Target, a J domain-containing protein from an archaeon: MEQNIEVNGNKIFLKISPYSARLSIATYKRKAIDALAKIGIEQRYIDIQFGGGSGFRENSWAEMSWIVNGQEHKYRCDSQTKDVDNVAAIAQVIAQDSKAVRRGLKSFGQVMNQFRLDAPGTTPHQKTAREIIGVESYVNDMAYITFQYKQRAKELHPDSQNGDKEAMQKLNEALAELHKELNGDL

Starting binder, a 70-residue miniprotein: SDEADQRAIDSADAILRHLAEEDDDYSPANAILDIEDLIAVVNASPDPDSRSSRVARAYYRQRLREARAQ

The site spans the target's stretch from K15 to K38 and a helical surface bearing Q92, K99 and R102, and it mixes many basic side chains with nonpolar ones such as L23. The binder faces it with its first two helices and the loop between them. All structures and binding effects here are computed, not measured in a laboratory.

What happens with L to M at position 19, E to L at position 21 and D to F at position 34? In the binder's first helix, L19 rests on target L23 and E21 grazes target K99; in its second, D34 forms salt bridges with target R30 and K31. The mutant is expected to reduce affinity greatly, and no reliable pose emerges. Phenylalanine cannot pair with those charges, which may contribute.

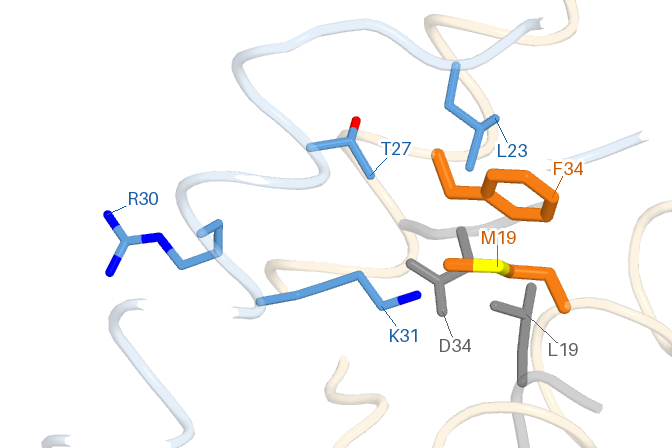
D to F at position 34 and L to M at position 19 near target L23, T27, R30 and K31, with old side chains gray, new ones orange and target residues blue. The close-ups each come from a single predicted structure, whose polar contacts are dashed; the text follows the consensus of the predictions, so the two can differ.

How about L to P at position 19, N to Q at position 30 and L to F at position 38? Both leucines lie against target L23, while N30 brushes target R30. Predicted binding is reduced, and the docking is uncertain. Proline may distort the first helix, and phenylalanine may crowd target L23.

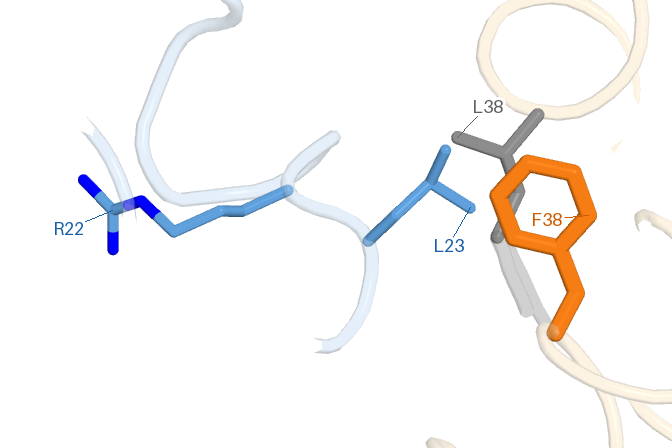
L to F at position 38, with target R22 and L23.

What follows from I to M at position 15, L to N at position 19 and D to E at position 24? I15 contacts target R22, and L19 target L23. The loop's D24 lies against target K99 and pairs with target R102 and R103. The predicted effect is strongly negative, with no dependable pose. Polar asparagine probably suits the leucine contact poorly, and glutamate may overreach.

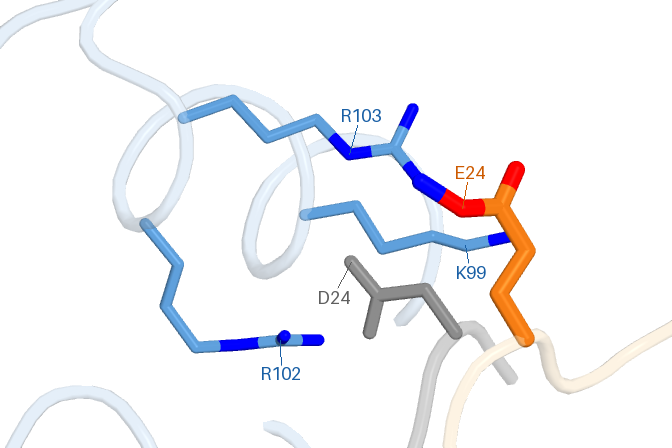
D to E at position 24, with target K99, R102 and R103.

Does it matter if the binder takes E to I at position 21, E to D at position 22 and L to K at position 33? Both glutamates skim target K99, E22 also skims target Q92 and A95, and L33 leans on target R30. Predicted binding is essentially unchanged, so the starting design remains the incumbent, the best so far. I21 meets target K15, D22 grazes it, and K33 still leans on target R30. Gains along the first helix may offset D37's lost contacts with target L23 and S24.

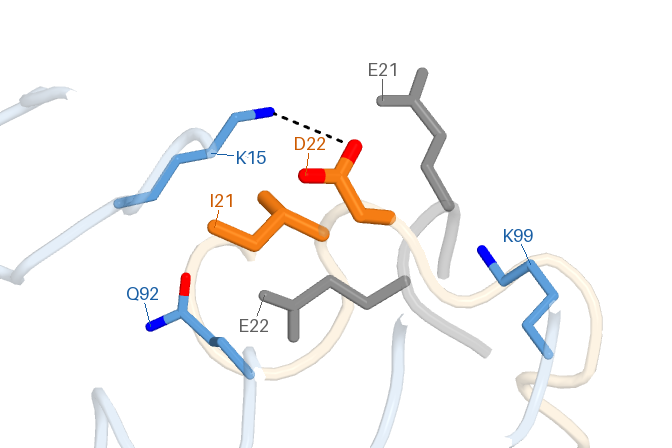
E to D at position 22 and E to I at position 21, with target K15, Q92 and K99.

What of D to M at position 23, N to L at position 30 and A to T at position 56? The loop's D23 pairs with target K38, N30 brushes target R30, and A56, in the third helix, has no lasting contact. This mutant is predicted to boost binding and becomes the incumbent. M23 and L30 both settle against target K31, while T56 stays clear. Covering the lysine's hydrocarbon stem may outweigh the lost salt bridges, including that between binder D34 and target R30.

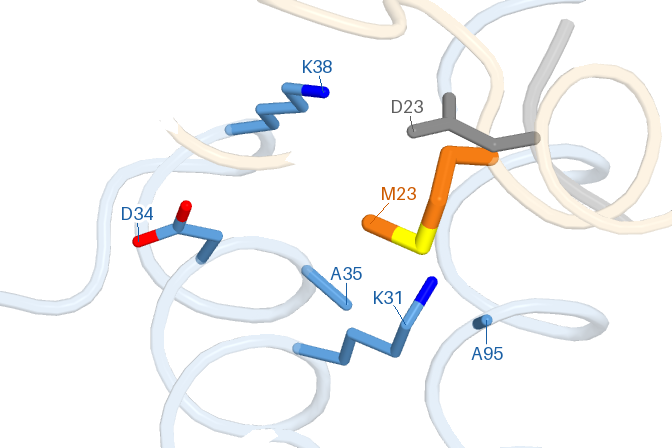
D to M at position 23, with target K31, D34, A35, K38 and A95.

How does the incumbent respond to H to K at position 18, E to N at position 22 and D to E at position 34? H18 touches target Y19, E22 skims target A95 and K99, and D34 pairs with target K31. Predicted binding is sharply reduced, and no trustworthy pose is found. Adding a positive charge and removing a negative one may suit this basic surface poorly.

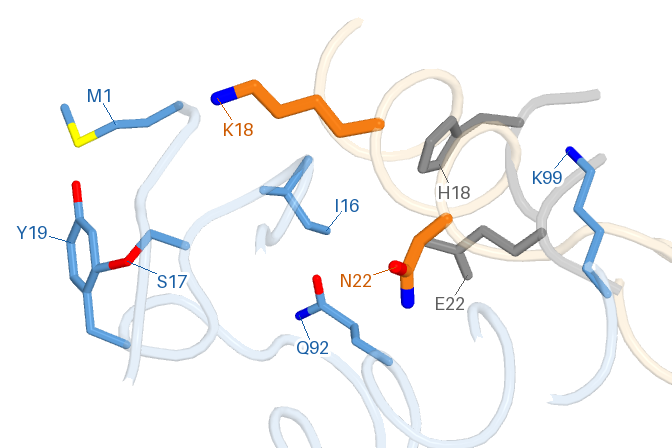
E to N at position 22 and H to K at position 18, with target I16, S17, Y19, Q92 and K99.

What comes of D to S at position 24, L to R at position 30 and D to E at position 37? D24 pairs with target R102 and R103, and L30 covers target K31. D37 touches target L23 and hydrogen-bonds to target S24 and T27. The predicted effect is heavily negative, leaving the pose unresolved. Plausibly, serine forfeits the salt bridges while arginine repels target K31.

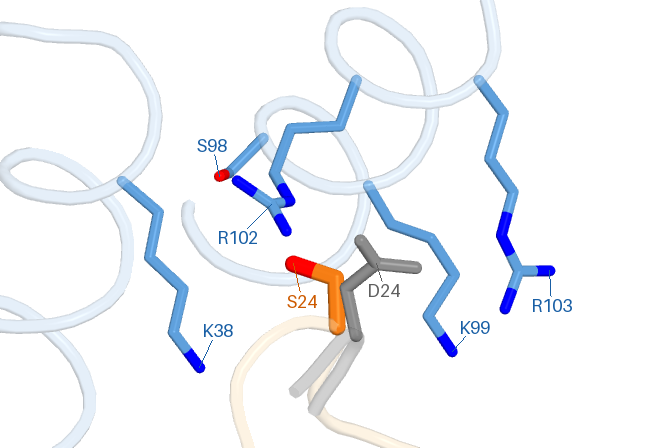
D to S at position 24, overlaid on the incumbent's pose, with target K99, R102 and R103.

And L to F at position 19, E to D at position 21 and L to I at position 33? L19 now only grazes target L23 and K31, E21 has a backbone hydrogen bond with target K99, and L33 leans on target R30. The mutant is predicted to diminish binding markedly and has no convincing pose. The contacts offer no clear explanation.

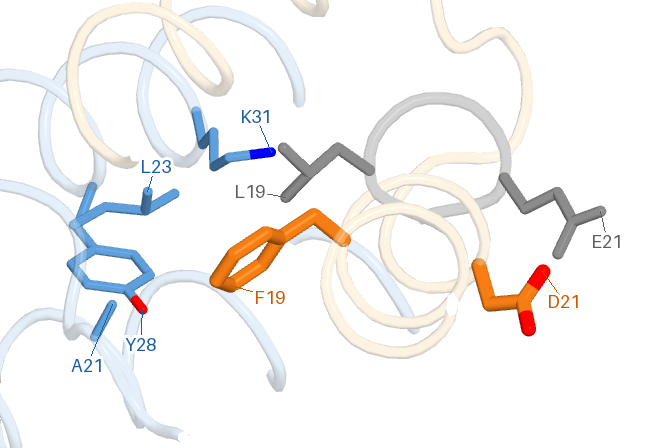
L to F at position 19 and E to D at position 21, with target A21, L23, Y28 and K31.

Where do A to W at position 14, D to K at position 24 and L to A at position 33 lead? A14 has no persistent contact, D24 pairs with target R102 and R103, and L33 meets target R30. Predicted binding falls steeply, and the placement is unreliable. Lysine facing two arginines is a likely culprit, though it is not tested alone.

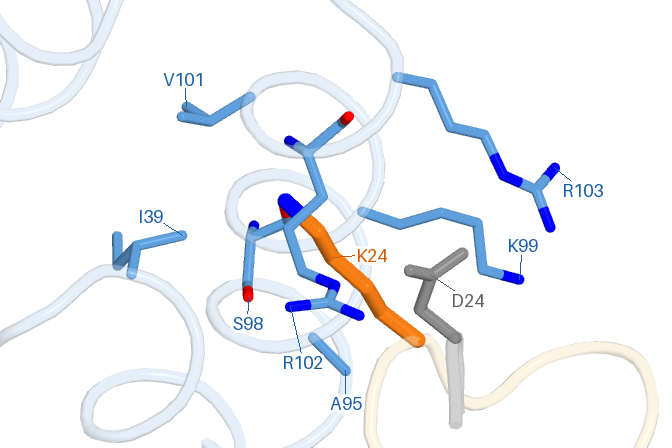
D to K at position 24, overlaid on the incumbent's pose, with target K99, R102 and R103.

What results from E to D at position 21, D to E at position 24 and L to I at position 38? The old residues touch target K99, the target's R102 and R103, and target L23, respectively. These substitutions are expected to reduce affinity substantially, with no settled pose. Every charge is preserved, so side-chain length and shape seem to matter too.

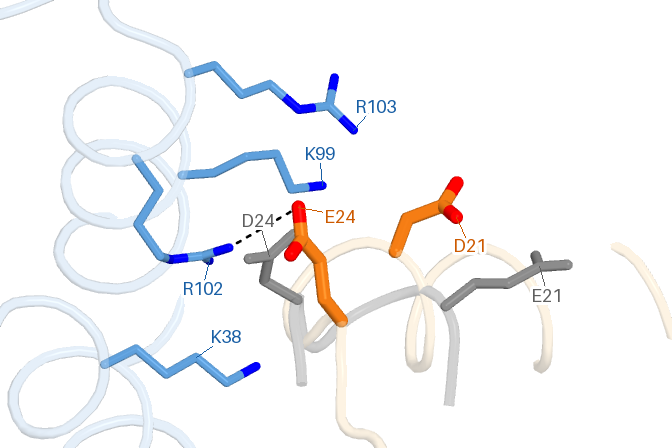
D to E at position 24 and E to D at position 21, with target K38, K99, R102 and R103.

How do E to L at position 21, D to E at position 34 and L to D at position 38 fare? E21 hydrogen-bonds with target K99, D34 pairs with target K31, and L38 rests on target L23. The predicted effect is large and negative, and the docking is doubtful. Placing a charge against the target's leucine is probably costly.

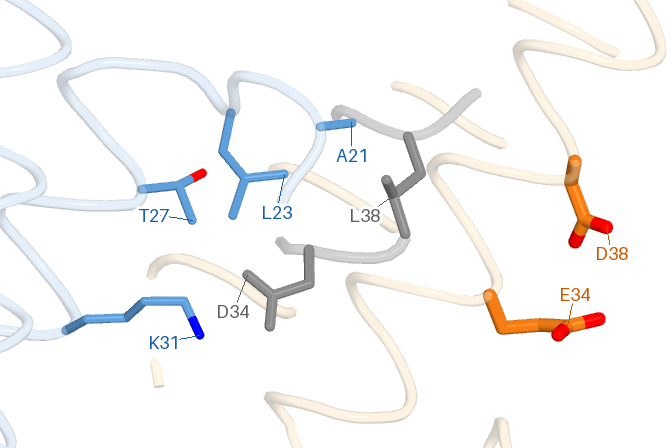
D to E at position 34 and L to D at position 38, overlaid on the incumbent's pose, with target A21, L23, T27 and K31.

What about S to A at position 11, E to V at position 22 and V to R at position 41? S11 has no steady partner, E22 skims target A95 and K99, and V41 grazes target R22. Predicted binding is improved, making this mutant the incumbent. The pose shifts: R41 hydrogen-bonds to the backbone of target S20 and R22, V22 meets target K15, and A11 remains free. Arginine's reach to backbone oxygens may help offset D24's lost bridge to target R102.

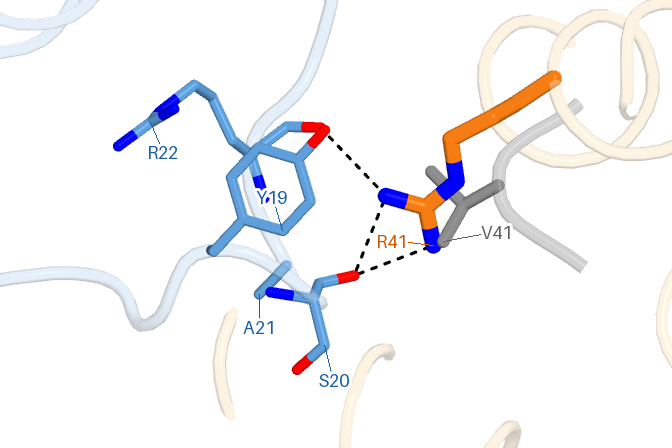
V to R at position 41, with target Y19, S20, A21 and R22.

What is the effect of M to D at position 23, Y to R at position 26 and L to S at position 30? M23 and L30 cover target K31, while the loop's Y26 has no stable contact. The mutant is expected to enhance affinity and takes over as incumbent. The restored D23 now touches and pairs with target K31, S30 makes only glancing contacts, and R26 sits near that lysine despite their like charges. The pose moves again, bringing binder A11, A14 and I15 onto target Y19. That packing and the new bridge may explain the gain.

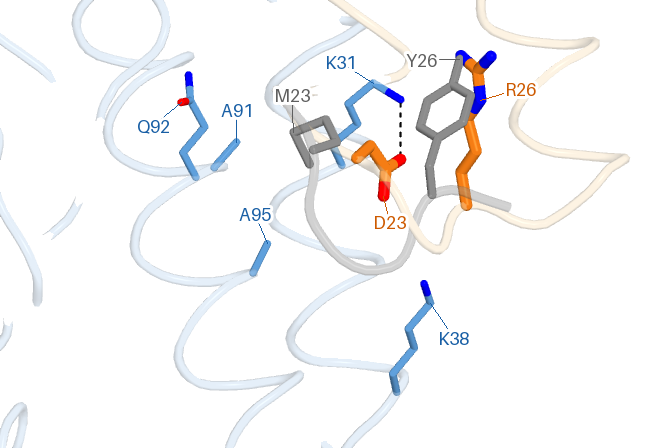
M to D at position 23 and Y to R at position 26, with target K31, K38, A91, Q92 and A95.

What happens with I to P at position 15, D to G at position 34 and R to N at position 41? I15 nestles against target Y19, R22 and L23, and D34 pairs with target R30 and K31. R41 lies along target R22 and hydrogen-bonds to the backbone of target A21. Predicted binding is severely reduced, without a credible pose. Proline and glycine probably weaken both helices while sacrificing contacts, and asparagine may be too short.

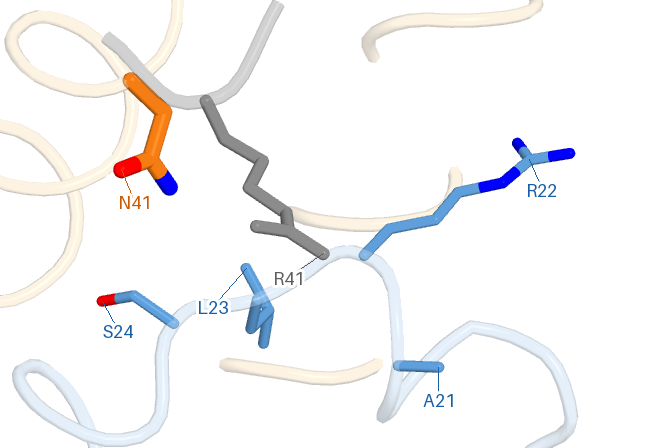
R to N at position 41, with target A21, R22, L23 and S24.

How about I to L at position 15, S to G at position 30 and L to F at position 33? I15 contacts target Y19, R22 and L23, S30 skims target R30, K31 and D34, and L33 leans on target R30. The predicted effect is negative, so the incumbent stays. L15 and F33 keep the same partners, while G30 grazes only target R30. The contacts explain little, though glycine may loosen the helix.

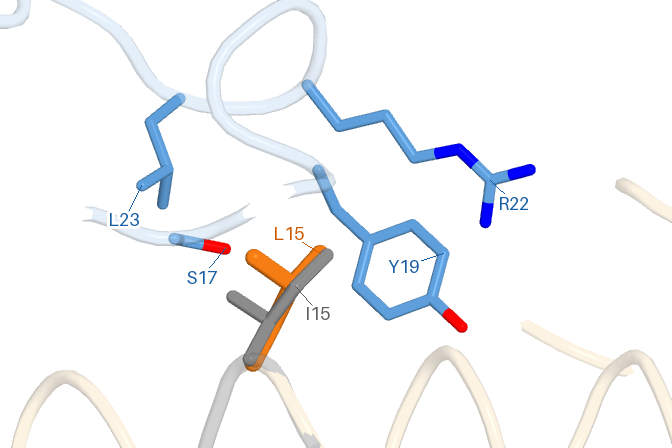
I to L at position 15, with target S17, Y19, R22 and L23.

The best design overall is this incumbent, which differs from the start by A11, V22, R26, S30, R41 and T56. Its modelled interface is confident, and its predicted binding is greatly improved.

Final binder: SDEADQRAIDAADAILRHLAEVDDDRSPASAILDIEDLIARVNASPDPDSRSSRVTRAYYRQRLREARAQ

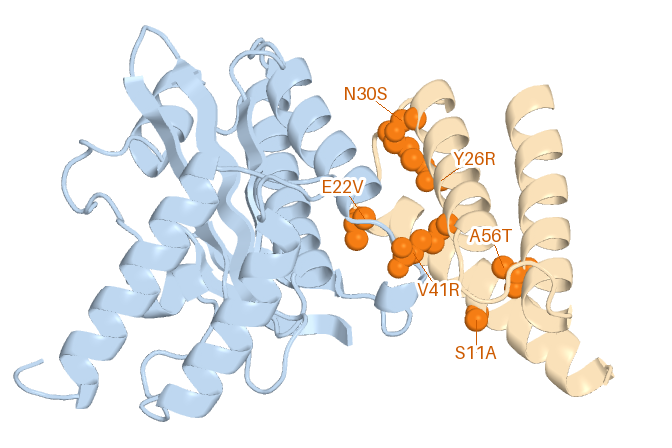
The final complex, with the target pale blue, the binder pale orange and side chains that differ from the start as orange spheres.

The predictions favor a binder that joins nonpolar packing to well-placed acids, although no substitution is tested alone. Binder A11, A14, I15 and L19 cover target Y19, R22 and L23, while H18 hydrogen-bonds to target Y28 and V22 touches target Q92. Binder E21 pairs with target K15, and aspartates at 23, 24, 25, 34 and 37 engage target R30, K31, K38, K99 and R102. Position 33 suits a side chain that can lie along target R30, and position 41 a long hydrogen-bond donor that reaches the target's backbone near A21.

The predictions argue against proline or glycine in the contacting helices, and against replacing binder L19, L38, D24 or D34. Every mutant altering one of those four is predicted to diminish binding, even when glutamate preserves an aspartate's charge.